Sequence changes in a minibinder against a Xenorhabdus khoisanae protein

The target is an N-acetyltransferase domain-containing protein from Xenorhabdus khoisanae.

Target sequence: MKLTDLYEVTAKNMLKFRRIDSHQDHFFDLINELYNTAFPLHEQRSNQGRLSILGVDNYYLYALIDVDVFIGFIGAWKFEDFFYIEHIAISSSLRGQGYGKRVLDAFCTKHCKVVLEIDPVVDEISSKRLRFYQQCGFVTYEILHHHPSYHPDREPHELVILSYPEQLSELSYQAFKDCLIHQVMKPAYL

Starting binder sequence: MSEEEIKEILREILEEIKEILQERAYELMIEGYEEGFTEEIKEKQKIVREKLKIVKRLLQALQ

The predicted pose of the binder on its target:
Amino acid sequence: MKLTDLYEVTAKNMLKFRRIDSHQDHFFDLINELYNTAFPLHEQRSNQGRLSILGVDNYYLYALIDVDVFIGFIGAWKFEDFFYIEHIAISSSLRGQGYGKRVLDAFCTKHCKVVLEIDPVVDEISSKRLRFYQQCGFVTYEILHHHPSYHPDREPHELVILSYPEQLSELSYQAFKDCLIHQVMKPAYL
Amino acid sequence: MSEEEIKEILREILEEIKEILQERAYELMIEGYEEGFTEEIKEKQKIVREKLKIVKRLLQALQ
């Protein structure tokens, strides 16, 4: 895929978002390695599930590249009124260097309205994660959200919804739930 | 019929049953999100999850 599958955030940033649309792309293997270690199994799609969404028109799997160095990935869904970040991870060897904020700032500037989910605050690690997203301009939605399981034989789990640049309205939350159930989660079941 | 032929037939049937159960799990999830997760819906979801676990174990045993 040519220039239309690539975008650069800024010339001085040199951070590139390369869309991956084939499992034969070299970066797909790098993304898989990071995916398998960055998320607990209950937050992961099966391998077949990940392959099944790769060709979906409004699903975007981005390799994050800084001057030819793979630094991480974003798996995201484009909906009519917002982008939903389903998965985001920075390479473990590069964490703590500000890449997370650079990536989110670039993504949110480009796409304007962004939604994501995090674990509820229950310890210092989850508290730091909430503060990180708040520093990136995200705002929490007050109601705990039940995310369906990626595995049909498992129970749903509770997550906190965050949105950029402002808190979701009740109507926007219902729209997010409809998109989640009918598009994002459907391939895990069908 | 050979043992391998019996296993293949059983695998095909179990795969079809798995697909049906996964579709049912999806239908119950939608119903719960649209109408609320009543105790009746939760119980139906539990039954489908338990059956899916059994089918997956049987498929693994046939490998």
């Amino acid at each position: 895929m040519k220039l239309t599958d690539l975008y650069e955030v800024t010339a001085k940033n040199m951070l590139k978002f390369r869309r991956i649309d084939s499992h034969q792309d070299h970066f797909f293997d790098l993304i898989n390695e990071l995916y398998n270690t960055a998320f607990p199994l209950h937050e992961q799609r099966s391998n077949q599930g990940r392959l099944s969404i790769l060709g979906v028109d409004n699903y975007y799997l981005y390799a994050l590249i800084d001057v030819d160095v793979f630094i991480g990935f974003i798996g995201a869904w484009k909906f009519e009124d917002f982008f939903y970040i389903e998965h985001i991870a920075i390479s473990s060897s590069l964490r703590g260097q500000g890449y997370g904020k650079r990536v989110l700032d670039a993504f949110c500037t480009k796409h304007c309205k962004v939604v994501l989910e995090i674990d509820p605050v229950v310890d210092e690690i989850s508290s730091k994660r909430l503060r990180f997203y708040q520093q990136c301009g995200f705002v929490t939605y007050e109601i705990l959200h039940h995310h369906p399981s990626y595995h049909p034989d498992r129970e749903p789990h509770e997550l906190v919804i965050l949105s950029y640049p402002e808190q979701l309205s009740e109507l926007s939350y219902q729209a997010f739930k409809d998109c989640l159930i009918h598009q994002v989660m459907k391939p895990a079941y069908l | 019929m050979s043992e391998e032929e019996i296993k293949e037939i059983l695998r095909e049937i179990l795969e079809e049953i798995k697909e049906i159960l996964q579709e049912r799990a999806y239908e119950l999830m939608i119903e719960g999100y649209e109408e609320g997760f009543t105790e009746e819906i939760k119980e139906k979801q539990k039954i489908v999850r338990e059956k899916l676990k059994i089918v997956k174990r049987l498929l693994q045993a046939l490998q």

All structures and binding effects are predictions from modelled interfaces, not measurements.

The first variant combines M29F and R49S. In the binder's first helix, M29 lies against target P148, I181 and Y189; in its second, R49 meets target D153 and R154 and forms a salt bridge with E155. The variant is predicted to bind far less avidly than the starting design, which remains the current lead. No reliable bound arrangement emerges, so crowding by the new ring and loss of the charge pair are only possible explanations.

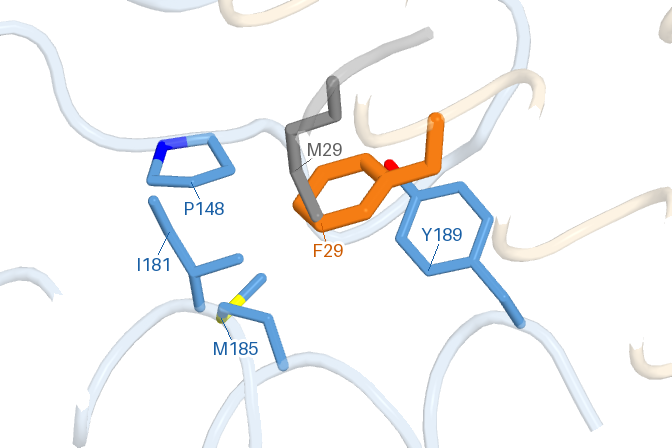
Binder change M29F is shown with the old side chain gray, the new one orange, and target P148, I181, M185 and Y189 blue. Throughout, dashed lines are the polar contacts of just the one model drawn; the description keeps to bonds found in a majority of the models.

Next come K42V, K53R and K56L in the second helix. Binder K42 has no lasting target contact, while K53 and K56 touch target D153, the latter through a salt bridge. The binder is now expected to bind more readily, and becomes the current lead. R53 hydrogen-bonds to the backbone of target D153, L56 rests against that residue, and binder R49 gains a hydrogen bond to the backbone of target R154. These bonds may outweigh the lost salt bridge.

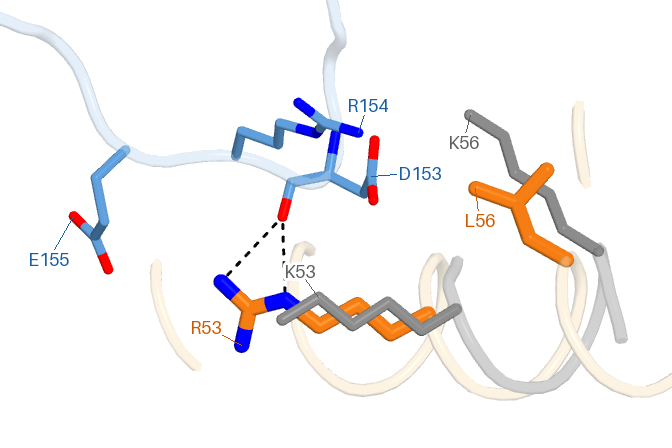
Binder changes K53R and K56L appear beside target D153, R154 and E155.

A25I, Y26R and E34N alter the first helix. Binder A25 touches target Y189, and E34 grazes target H182; Y26 hydrogen-bonds to the backbone of target I181 and contacts K186, Y189 and L190. Following these changes, the modelled complex is much less stable. I25 and R26 only brush the target, N34 makes no steady contact, and the backbone bond disappears. Arginine probably replaces the flat ring poorly, and isoleucine may be too bulky.

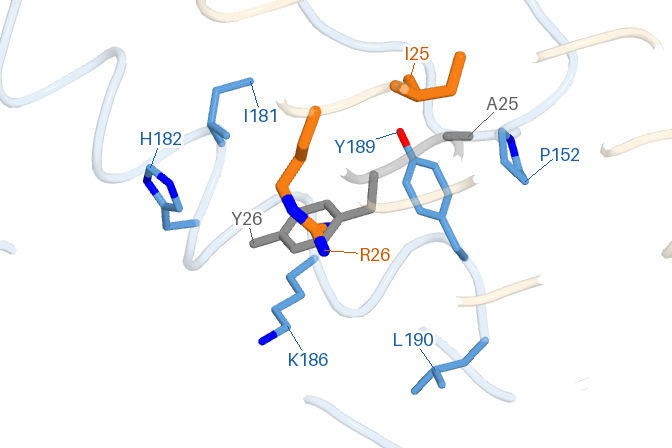
Binder changes Y26R and A25I appear with target I181, K186, Y189 and L190.

Q22I, Y26F and R49N replace the same tyrosine, the arginine paired with target E155, and binder Q22, which touches target P152. Together they greatly weaken predicted binding. I22 adds contact with target Y189, and N49 keeps the bond to target R154, but F26 lacks the hydroxyl needed to bond to target I181. Losing both that bond and the salt bridge may explain the result.

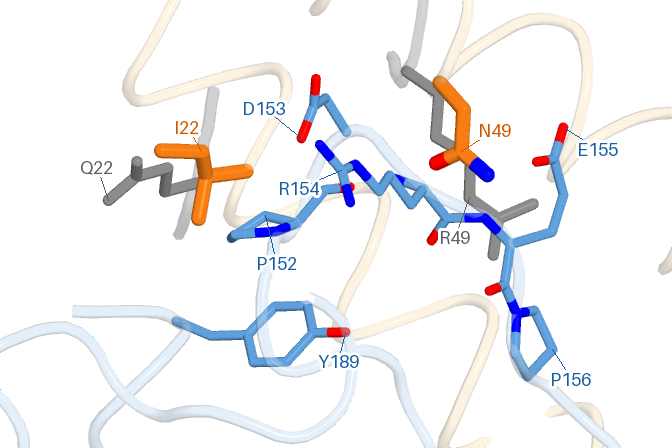
Binder changes R49N and Q22I appear with target P152 through P156 and Y189.

Another variant carries Q22K, R49N and L52I. All three original residues face the target's P152–E155 loop, with binder L52 against P152 and D153. With these changes, the binder is predicted to grip worse. I52 keeps its partners, K22 reaches target Y189, and N49 bonds to the backbones of target P152 and R154. The added bonds may not compensate for the missing salt bridge.

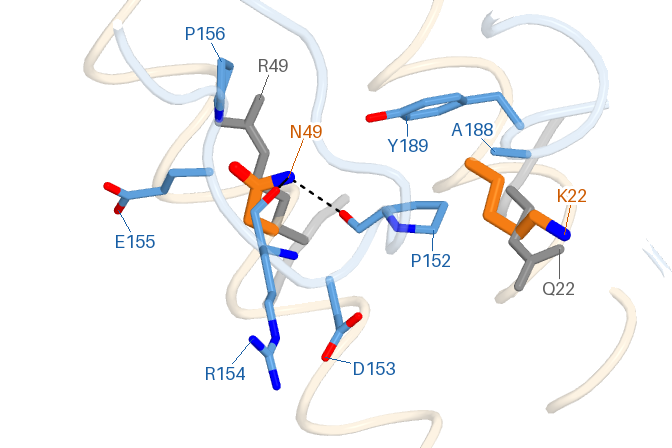
Binder changes R49N and Q22K appear with target P152 through P156 and Y189.

Y33S is paired with F37E. Binder Y33, in the first helix, contacts target P148, K177 and I181 and bonds to the backbone of target H146; F37, in the binder's loop, has no steady partner. The computed effect is beneficial, and both changes enter the current lead. S33 only skims target D178 and I181, and E37 remains unengaged, so the contacts do not explain the gain.

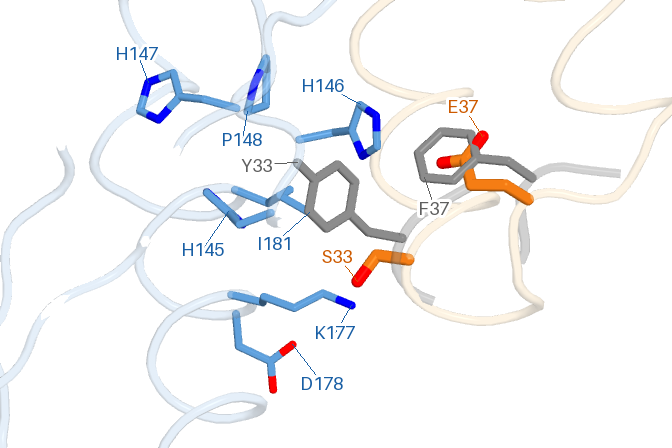
Binder changes Y33S and F37E appear with target H146, P148, K177, D178 and I181.

K18Q and Q22N change a first-helix lysine without steady target contact and the glutamine touching target P152. This variant is expected to bind far less avidly than the current lead. Its placement is uncertain. Asparagine may be too short to reach the proline, or may destabilize the helix.

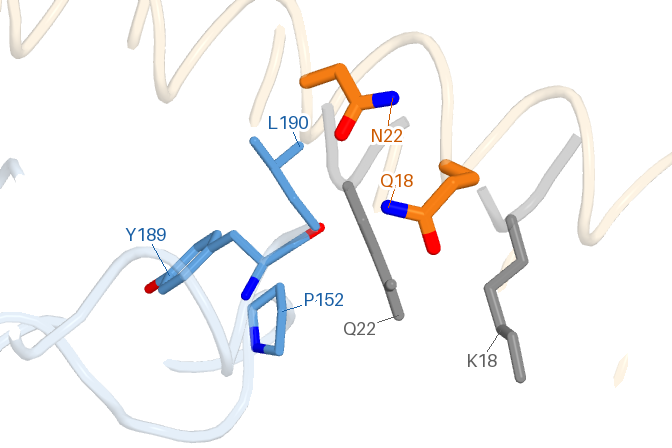
Binder changes Q22N and K18Q are overlaid on the earlier pose near target P152, Y189 and L190.

S33Q, R49D and R53Y replace the serine near target D178 and both arginines bonded to the target loop. The binder is now predicted to bind much less readily. It finds no dependable position, plausibly because D49 brings negative charge toward acidic target D153 and E155.

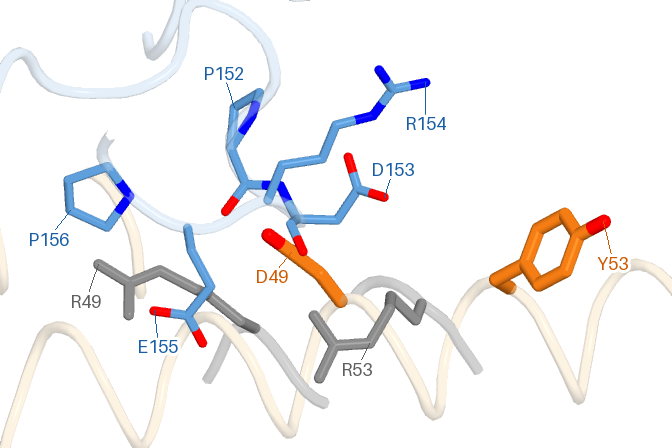
Binder changes R49D and R53Y are overlaid on the earlier pose beside target P152 through P156.

A25T, S33A and R53E affect binder residues beside target Y189, D178 and D153, respectively. Following these changes, the complex is computed to be far less stable. Its geometry is unresolved, although repulsion between binder E53 and target D153 could contribute.

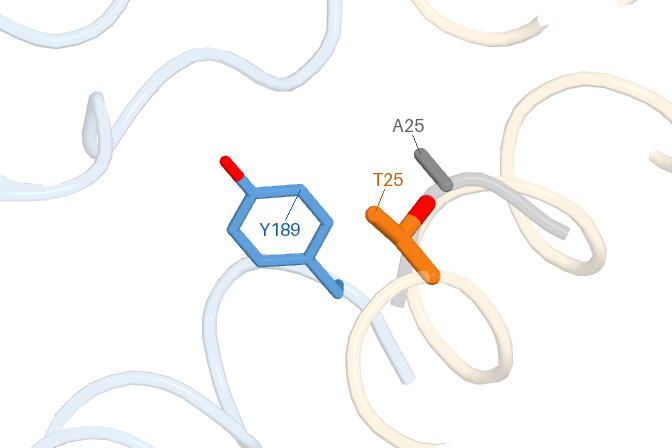
Binder change A25T is overlaid on the earlier pose beside target Y189.

A25Y, Y26V and S33D replace the alanine against target Y189, the tyrosine bonded to target I181 and the serine near target D178. They sharply weaken predicted binding. No trustworthy contacts can be assigned, but valine cannot reproduce the hydroxyl bond, and a ring at position 25 may not fit.

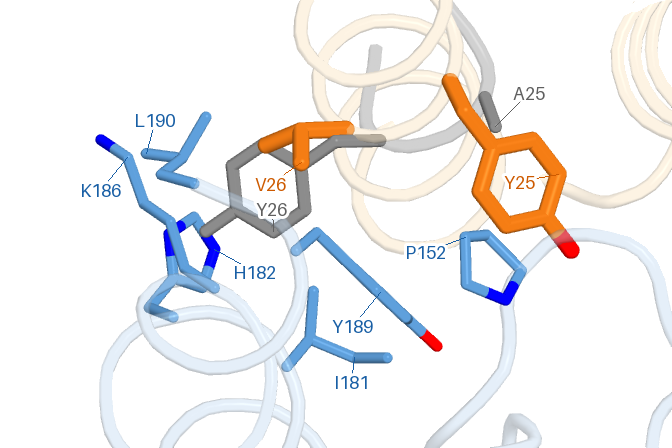
Binder changes Y26V and A25Y appear with target I181, K186, Y189 and L190.

I13G, S33H and E50A follow. Binder I13 and E50 lack steady target contacts, and S33 lightly touches target D178 and I181. With these changes, the binder is predicted to grip better, and all three join the current lead. H33 settles against target K177, D178 and I181 and hydrogen-bonds to D178, while G13 and A50 stay unengaged. The polar ring plausibly suits this partly charged patch, although its contribution is not isolated.

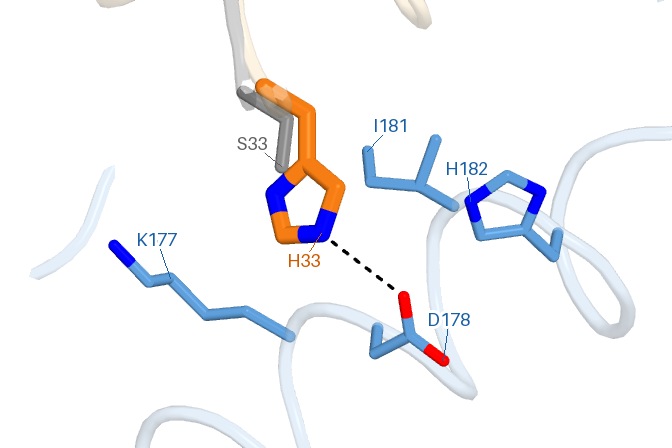
Binder change S33H appears with target K177, D178, I181 and H182.

Y26F, I30R and R53Y alter the residues bonded to the backbones of target I181 and D153, along with first-helix I30, which contacts target I181 and H182. The predicted effect is strongly detrimental. F26 still packs, but R30 and Y53 hardly reach the target. Both backbone bonds and the salt bridge from binder R49 disappear, which probably loosens both helices.

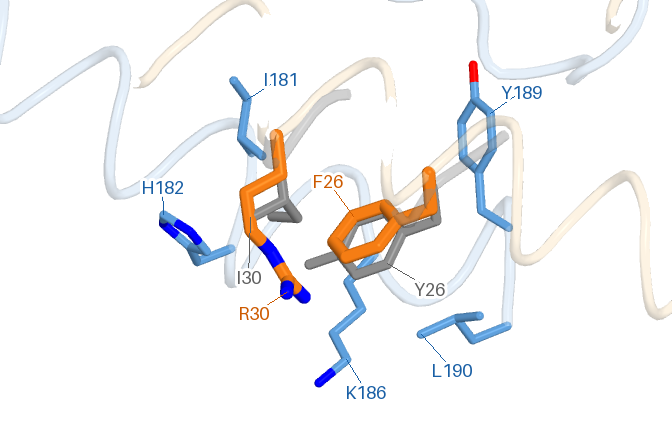
Binder changes Y26F and I30R appear with target I181, H182, K186, Y189 and L190.

E23Q, L52M and L56I change the first-helix glutamate against target L190 and the two leucines against target D153. The variant is predicted to bind less avidly than the current lead. All three positions keep their partners, so the contacts offer no clear reason.

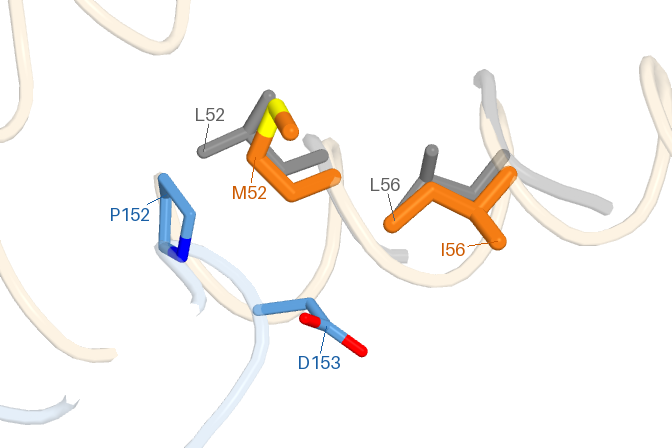
Binder changes L52M and L56I appear beside target P152 and D153.

R49Y and R53H replace the arginines bonded to the backbones of target R154 and D153. The binder is now expected to bind far less readily. Y49 lies along the loop without a backbone bond or salt bridge, while H53 hydrogen-bonds to target D153. This acidic loop seems to prefer long, positively charged donors.

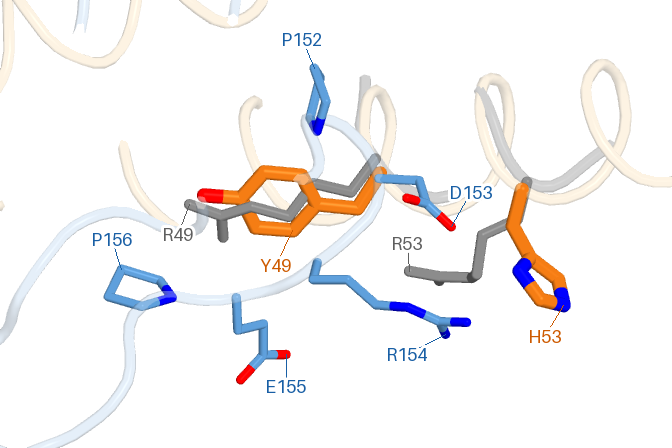
Binder changes R49Y and R53H appear beside target P152 through P156.

I30Y, L52Q and R53A replace the isoleucine against target I181 and H182, the leucine against target P152 and D153, and the arginine bonded to D153. Following these changes, the modelled complex is much less stable. No convincing binding mode emerges. Alanine cannot supply arginine's hydrogen bond, and the other changes may disturb nonpolar packing.

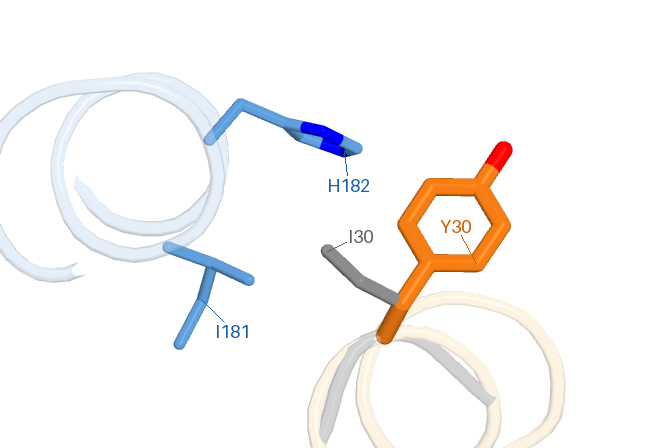
Binder change I30Y appears beside target I181 and H182.

Q22M, M29I and R49H affect the binder's contacts with target P152, the P148/I181/Y189 patch and E155, respectively. They greatly weaken computed binding. M22 adds target Y189, I29 keeps its partners, and H49 retains the backbone bond but not the salt bridge. That loss may matter, as may reduced packing by binder E23, Y26 and I30.

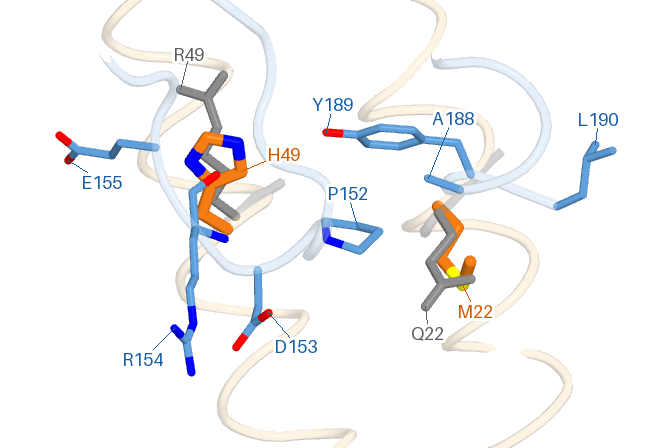
Binder changes R49H and Q22M appear with target P152 through E155, Y189 and L190.

Q22R and R49H again change the glutamine against target P152 and the arginine paired with target E155. With this pair, the binder is predicted to grip far worse. Its position cannot be established, but a mostly neutral histidine would probably replace arginine's charge poorly.

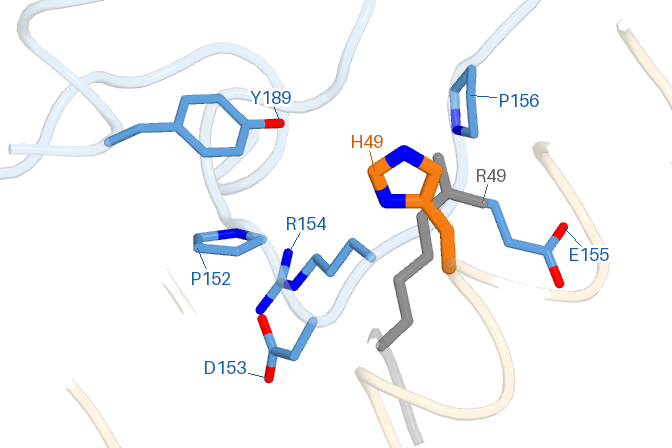
Binder change R49H appears with target P152 through P156 and Y189.

The best design carries I13G, Y33H, F37E, K42V, E50A, K53R and K56L. It has a confidently modelled interface and is predicted to bind far better than the starting design.

Final binder sequence: MSEEEIKEILREGLEEIKEILQERAYELMIEGHEEGETEEIVEKQKIVRAKLRIVLRLLQALQ

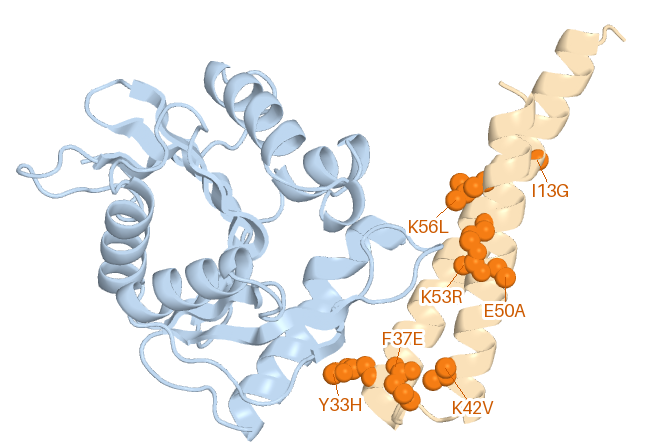
The final complex shows the target pale blue and the binder pale orange, with side chains that differ from the start as orange spheres.

The predictions favor a binder that engages two neighboring surfaces. At the target's acidic P152–E155 loop, they favor arginines at binder positions 49 and 53 for backbone hydrogen bonds, with R49 also pairing with target E155. Binder Q22, L52 and L56 supply packing there. Along target K177–L190, they favor a small A25, a hydroxyl-bearing ring at Y26, nonpolar M29 and I30, and H33 bonded to target D178, with binder E23 resting on target L190.

The predictions disfavor variants that remove the charge at binder position 49, place acids at 49 or 53, replace Y26, or enlarge A25 or I30. Because every variant combines changes, these preferences for individual positions remain inferences.